The starting design was a nanobody of 113 residues, placed against a bacterial transcriptional regulator of the Rrf2 family.

The nanobody began as: DVQLQASGGGSVQAGGSLRLSCVASQNLLSFYSLGWYRQVPGSQRERVALITSNIIIYAGSVEGRFTISRDNAKNSIYLQMNNLKPEDSAVYYCRANNWDGYWGQGTQVTVSS

The target sequence was: MISQKAKYALRALVSLARTGRGETMMIGEISKEQSIPKKFLEQILLELKRAGYVASRRGRAGGYELLMAPERIMYGDVLRLIDGPIAPLPCLSKIAYRKCEDCREEASCEVRHVFERVTLATREVLDQTSLADSLRLEELPV

A model of the two together, with the target as the first chain:
């Protein structure tokens, strides 16, 4: 469900947050640390900049800087920015599209109910988890 | 109000070793990352090593020779510096980040030929 682009966006934000407030990273440094293709990272950083998460700086001390404290950056918000709504319907529609109509509707209703519960739990976790929660040297809760 | 105290600098001959220590006034687990930086007079401060929750990052010029570590029970961060070169001569600073960055006092490392 989570796209590669959204994963890379989160990893880029993590790299910037690790360097601390007011510090910058060059795009090549982020690309190397996170193993993100530089061209792809350019697109991601532009979207994050437009959304107010990062700023670019020019000059020898230039690069990208995180504009928002990590405790204000929610995983759910970043995923919605990059991938759109966190919903089960796209996954179910792709599955139902490839399957015959005859028996699948009853099974899909039962399966959809389970995925609705999974989606609600997923949204709860993502909307309650900040970037700061994943940055501390302590392990994340399981 | 985080305080960091760095020590262990000194003079050594090329090829020698030094171990830097940095003691924090609070629990290391509350930080996002811990690092060592160095500065040669007239130059910008450069990051030498960074330890995070899941990876350790070194500057290319020190990789394989320097090792960052921590002891959470002692609130201490270390930099083991092996096979030292004259180019490693600098004032070394430890840093701790939890969004706000906190710096230790510098400790001088001098490597003679």

All the structures here were predicted, and every change in binding was a computer model's judgment of them rather than a measurement. Residues are numbered sequentially along each chain, not by an antibody scheme.

The nanobody's CDR1 lay along a loop near the target's C terminus, around Leu137. CDR2 met the target's helical residues Arg18 and Glu33, and framework Arg47 formed a salt bridge with that glutamate. In CDR3, Trp99 rested on the target's Gly20, Arg21 and several residues from Leu66 to Pro70. Each variant was compared with the best design so far, which I'll call the template.

We begin with Leu29→Tyr in CDR1, which left the ranking essentially unchanged. The leucine had packed against the target's Leu137 and Glu138. The tyrosine kept the Glu138 contact and made a backbone hydrogen bond with Leu137. Such a bond needs no particular side chain, and the ring apparently added little.

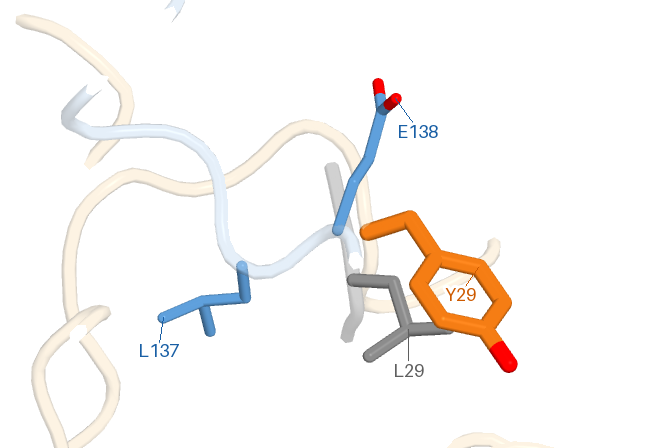
Leu29→Tyr beside the target's Leu137 and Glu138, with the old side chain in gray, the new one in orange and target residues in blue. Dashes in these pictures mark polar contacts in a single prediction; the description keeps to bonds found in a majority of the models.

Ile57→Glu in CDR2 also ranked about level with the template. The isoleucine had leaned on the target's Glu33, whereas the glutamate found no steady partner, as one might expect of like charges. The binder's Ser33 and Arg95 lost hydrogen bonds to the target backbone, while Leu29 and Trp99 picked up packing, so the changes may have offset each other.

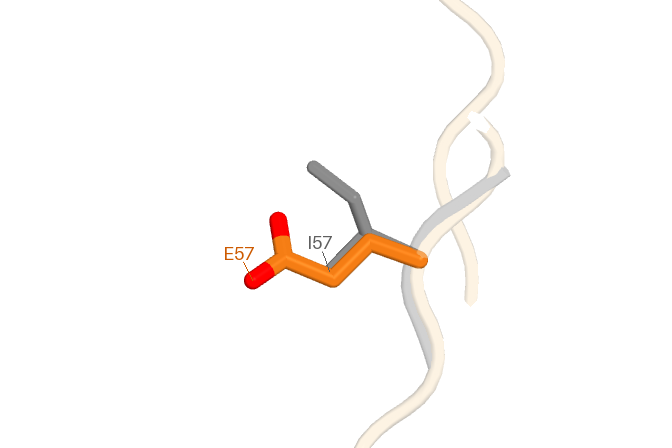
Ile57→Glu, with the old binder laid onto the new pose and no target residue close enough to be drawn.

Ile55→Gly, in the same loop, gave a predicted gain and became the template. Neither residue held a steady contact with the target. Nearby, however, the binder's Ser53 gained a hydrogen bond to the backbone of the target's Ser134, and Leu29 reached the target's Glu139, while Ser33 and Asn54 gave up hydrogen bonds to the target's Arg18. Glycine allows backbone angles that isoleucine resists, so CDR2 may have settled more comfortably.

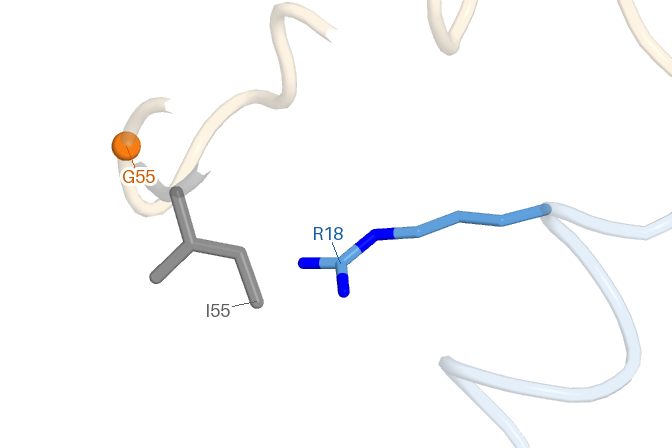
Ile55→Gly, shown with the target's Arg18.

Back in CDR1, Tyr32→His made no appreciable difference to the ranking. The tyrosine had packed against the target's Pro70, Ala132, Leu135 and Arg136 and hydrogen-bonded to Glu71. Histidine retained only Leu135, and the binder's Phe31 lost its backbone bond with the target's Leu137. That so much could go without a predicted cost suggested that a smaller ring was enough here.

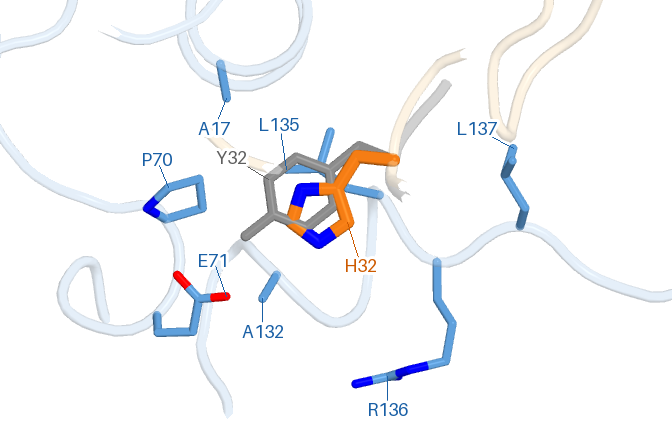
Tyr32→His among target residues including Pro70, Glu71 and Leu135.

Next door, Ser33→Gly was computed to be unfavorable. In this template the serine only grazed the target's Arg18, and the glycine made no steady contact, although the binder's Asn72 gained a hydrogen bond to the target's Glu139. These contacts hardly explain the result; perhaps glycine loosened a segment that needed to hold its shape.

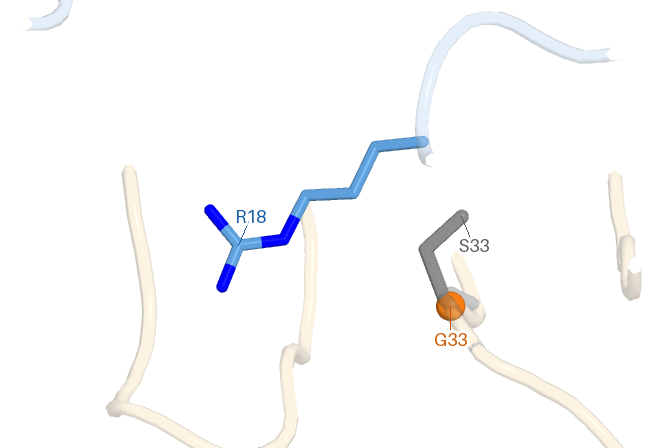
Ser33→Gly next to the target's Arg18.

Tyr32→Arg produced a large predicted loss. The arginine formed a salt bridge with the target's Glu71 and still touched Leu135, but the rest of the tyrosine's packing went. The binder's Arg95 traded its bond to the target's Thr19 backbone for a salt bridge with Glu23, and Phe31 lost its backbone bond. Histidine had shed the same packing and the same Phe31 bond without penalty, so I would infer that this partly nonpolar site tolerated a compact ring much better than a long, charged chain.

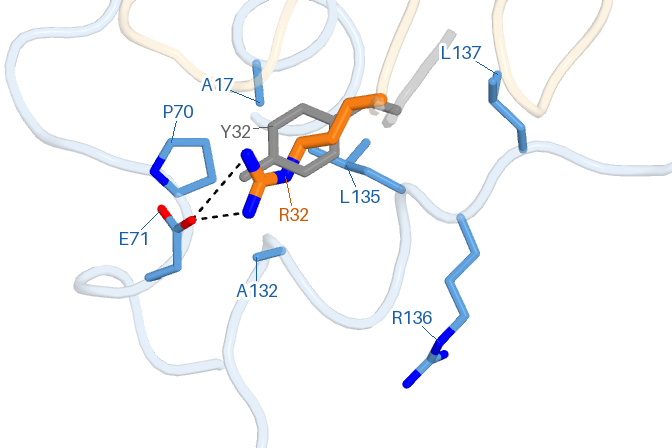
Tyr32→Arg with the target's Pro70, Glu71, Leu135 and their neighbors.

With Ser30→Gly, the design ranked higher, and this replacement was carried forward. The serine had made no steady contact, but the glycine formed a backbone-to-backbone hydrogen bond with the target's Leu137, while the binder's Leu29 stopped packing on that residue. Removing the side chain probably let CDR1 bring its main chain up against the target's.

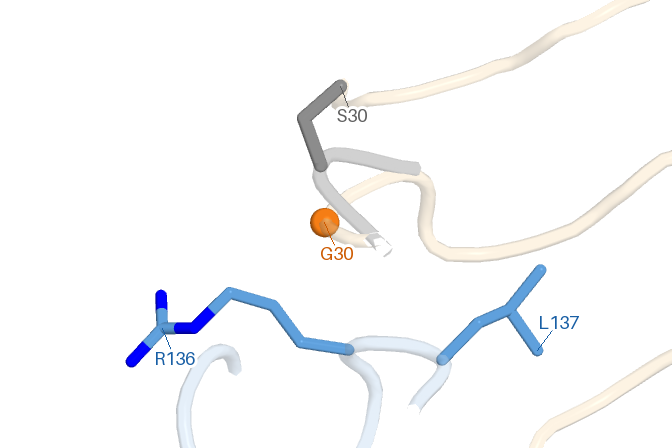
Ser30→Gly alongside the target's Arg136 and Leu137.

At the same position, Gly30→Phe ranked lower. The new backbone bond disappeared, and the ring merely brushed the target's Arg136. The binder's Leu29, Ser53 and Arg70 also lost contacts with the target's Glu139, Leu135 and Glu138, respectively. A bulky side chain seemed to disturb the fit along this whole stretch.

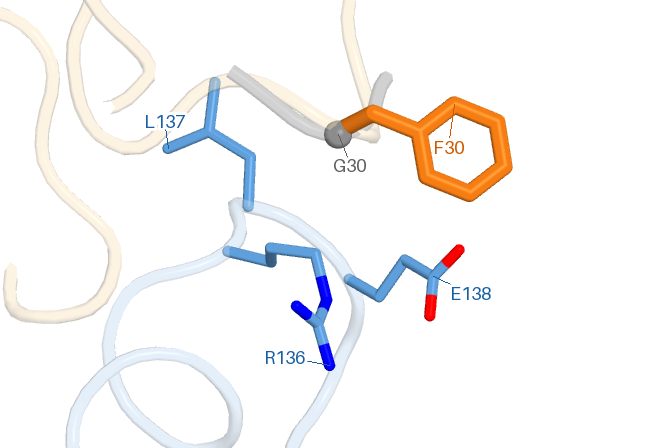
Gly30→Phe near the target's Arg136, Leu137 and Glu138.

The combination Leu28→Ile + Leu29→Tyr + Tyr32→His came out about even with the template. Position 28 barely reached the target's Leu137 with either side chain. Tyr29 kept the target's Glu139 but let go of Glu138, and His32 held Pro70, Leu135 and Arg136 while giving up Ala132 and Glu71. This agreed with the tolerance already seen at positions 29 and 32.

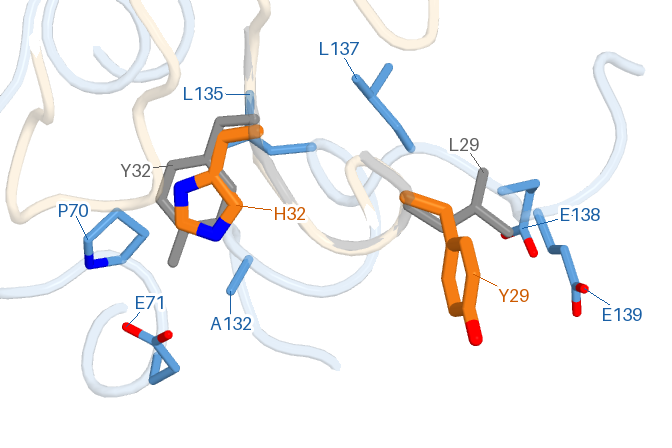
Tyr32→His and Leu29→Tyr, with target residues including Pro70, Leu135, Glu138 and Glu139.

Leu29→Tyr alone, now on the template carrying both new glycines, was again computed to be neutral. Leucine had touched the target's Glu138 and Glu139, whereas tyrosine touched only Glu138, and framework Arg70 lost its bond to that residue's backbone. These acidic neighbors seemed to offer a larger ring no advantage.

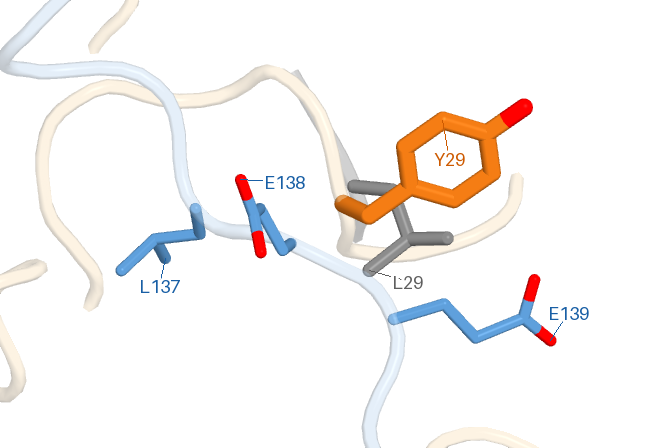
Leu29→Tyr beside the target's Leu137, Glu138 and Glu139.

For Phe31→Leu, the ranking scarcely moved. Both residues made the same backbone hydrogen bond with the target's Leu137, though the binder's Asn97 lost its bond to the target's Ala17. Position 31 appeared to contribute through its main chain, which leucine supplied equally well.

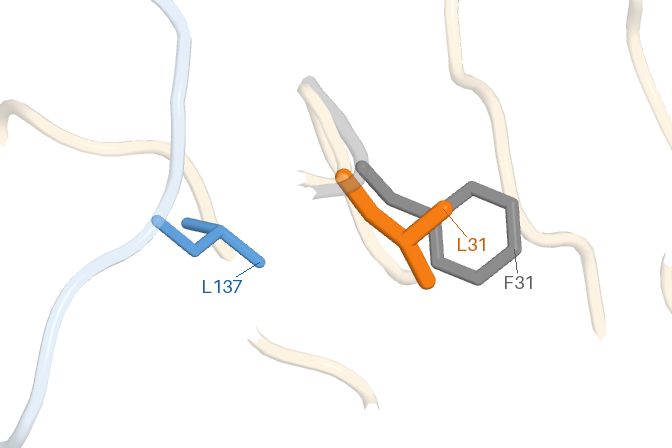
Phe31→Leu next to the target's Leu137.

In CDR3, Asn97→Arg brought a predicted loss. The asparagine had hydrogen-bonded to the backbone of the target's Ala17 and Arg18, and the arginine bonded to Thr19 instead. Trp99 gained packing on the target's Ala17, but the binder's Tyr32, Arg47 and Ser53 lost contacts with the target's Glu71, Glu33 and Leu135, respectively. A short amide probably suited this helix backbone, while the longer arginine shifted the fit.

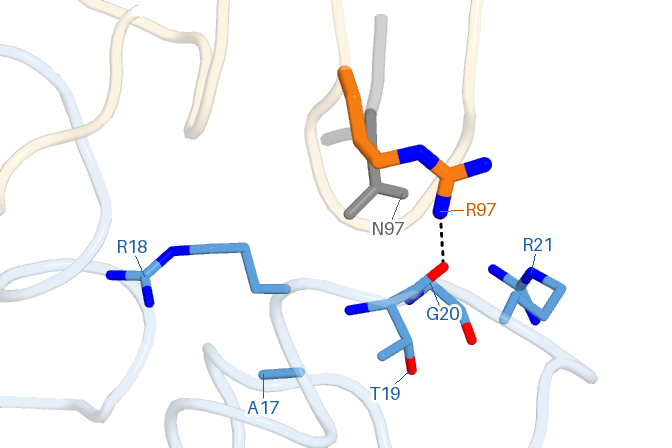
Asn97→Arg against the target segment from Ala17 to Arg21.

Ser53→Gly in CDR2 was computed to be unfavorable. Serine had hydrogen-bonded to the backbone of the target's Ser134 and packed on Leu135. Glycine did neither and was left with a faint touch on Leu137. The small hydroxyl side chain was likely a real anchor, with a reach that matched the nearby backbone.

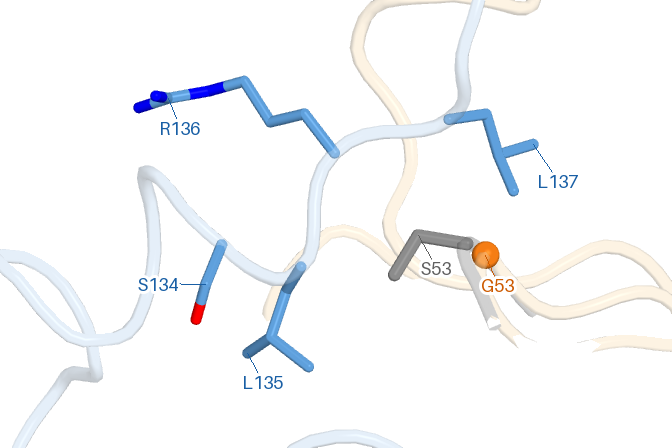
Ser53→Gly by the target segment from Ser134 to Leu137.

Tyr32→His + Ile56→Pro + Asp100→Asn ranked higher, and all three replacements entered the template. His32 packed on the target's Pro70, Leu135 and Arg136, without the tyrosine's Ala132 and Glu71 contacts. Position 56 had no steady contact before or after. Asn100 only skimmed the target's Arg21, where aspartate had made a salt bridge, and the binder's Ser33 gained packing on the target's Arg18.

The contacts do not readily account for this predicted gain. Proline may have stiffened CDR2 in a useful shape, but neither it nor the asparagine was tried alone, and histidine alone had been neutral on an earlier template. The credit therefore belongs to the set.

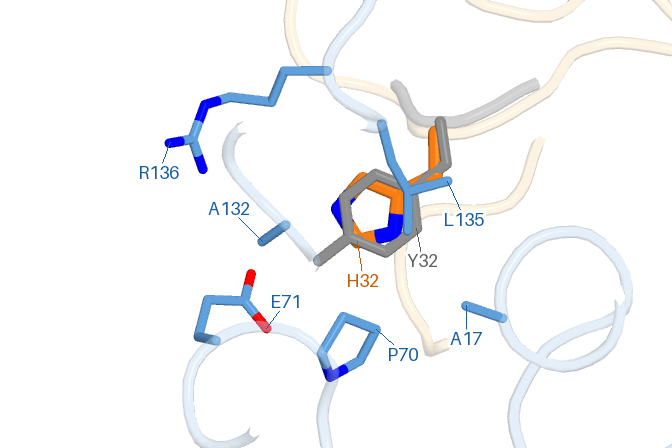
Tyr32→His with target residues including Pro70, Leu135 and Arg136.

On this template, Gly30→Arg ranked lower. The arginine found no steady partner, and the binder's positions 30 and 31 both lost their backbone bonds with the target's Leu137. Leu29 regained packing there, while Leu50 slipped off the target's Arg18. Serine, phenylalanine and arginine had now each ranked below glycine, suggesting that the close backbone approach was easiest without a side chain.

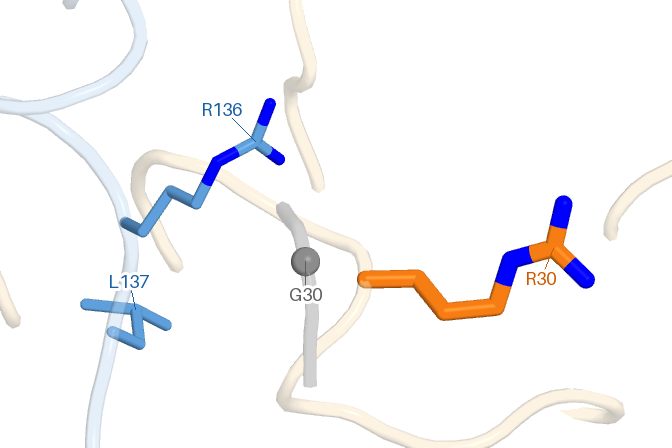
Gly30→Arg near the target's Arg136 and Leu137.

Ser33→Val + Leu50→Asn + Arg95→Leu was computed to be strongly unfavorable. Valine still packed on the target's Arg18 but lacked the backbone hydrogen bond that serine made in this template. Asn50 lost the leucine's packing on Arg18, and Leu95 lost the arginine's bond to the target's Thr19 backbone. The binder's Asn97 and Trp99 also let go of the target's Ala17 and Leu67, respectively. The hold on this helix seemed to loosen broadly, though no single replacement could be blamed.

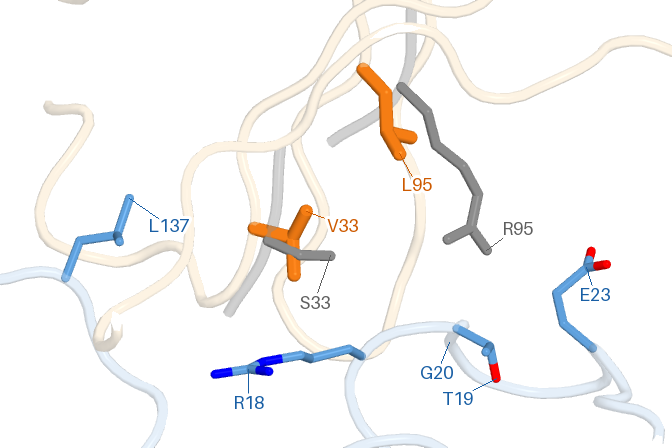
Ser33→Val and Arg95→Leu, with target residues including Arg18, Thr19 and Glu23.

A large predicted loss also followed Leu34→Lys in CDR1. Leucine had packed against the target's Leu137, and lysine made no steady contact. The binder's Ser53 picked up Leu137, but Phe31 lost its backbone bond there and Leu50 lost the target's Arg18. A charge was probably a poor substitute in a leucine-to-leucine contact, and it may also have unsettled the nanobody's own packing.

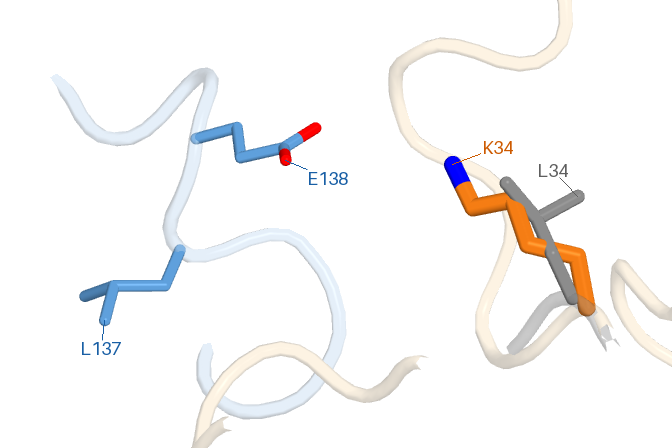
Leu34→Lys by the target's Leu137 and Glu138.

Trp99→Gln in CDR3 ranked far lower. Tryptophan had covered the target's Gly20, Arg21 and the run from Leu66 to Pro70, and had made a backbone hydrogen bond with Arg21. With glutamine, the complex could not be placed with confidence, so I can't describe new contacts. The broad indole ring was presumably an anchor that a slim, polar side chain could not replace.

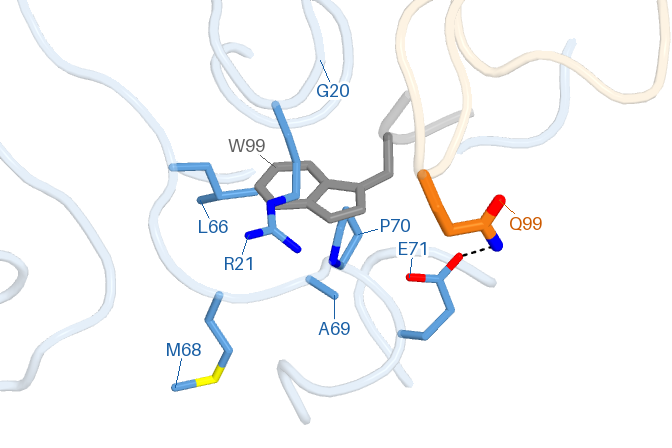
Trp99→Gln with target residues including Gly20, Arg21, Leu66 and Pro70.

The best design overall therefore carried Ser30→Gly + Tyr32→His + Ile55→Gly + Ile56→Pro + Asp100→Asn. It ranked far higher than the starting nanobody, and its interface was predicted with confidence.

Its sequence was: DVQLQASGGGSVQAGGSLRLSCVASQNLLGFHSLGWYRQVPGSQRERVALITSNGPIYAGSVEGRFTISRDNAKNSIYLQMNNLKPEDSAVYYCRANNWNGYWGQGTQVTVSS

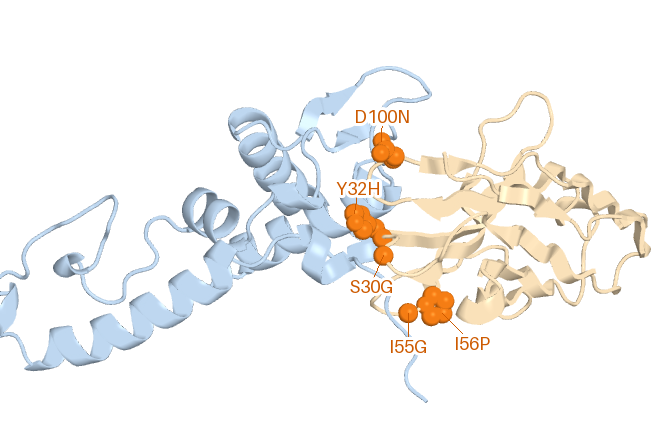
The whole final complex, with the target in pale blue, the binder in pale orange and the side chains that differ from the start as orange spheres.

So what did this target want from a binder? The predictions favored a broad aromatic side chain at binder position 99, lying across the target's Gly20, Arg21 and Leu66 to Pro70. At the target's Leu137, they favored backbone pairing through Gly30 and residue 31, supported by a hydrophobic Leu34. Position 32 did best with a ring, either tyrosine or histidine. Short polar side chains suited positions 53 and 97, where serine and asparagine reached the target's backbone. Ser33, Leu50 and Arg95 were worth keeping as a group around the target's Arg18 and Thr19.

Away from direct contact, the predictions favored glycine at 55, and proline at 56 together with His32 and Asn100, while positions 29, 31 and 57 tolerated the alternatives tried. They argued against bulk at 30, glycine at 33 or 53, long positive side chains at 32, 34 or 97, and trading the tryptophan at 99 for a smaller polar residue.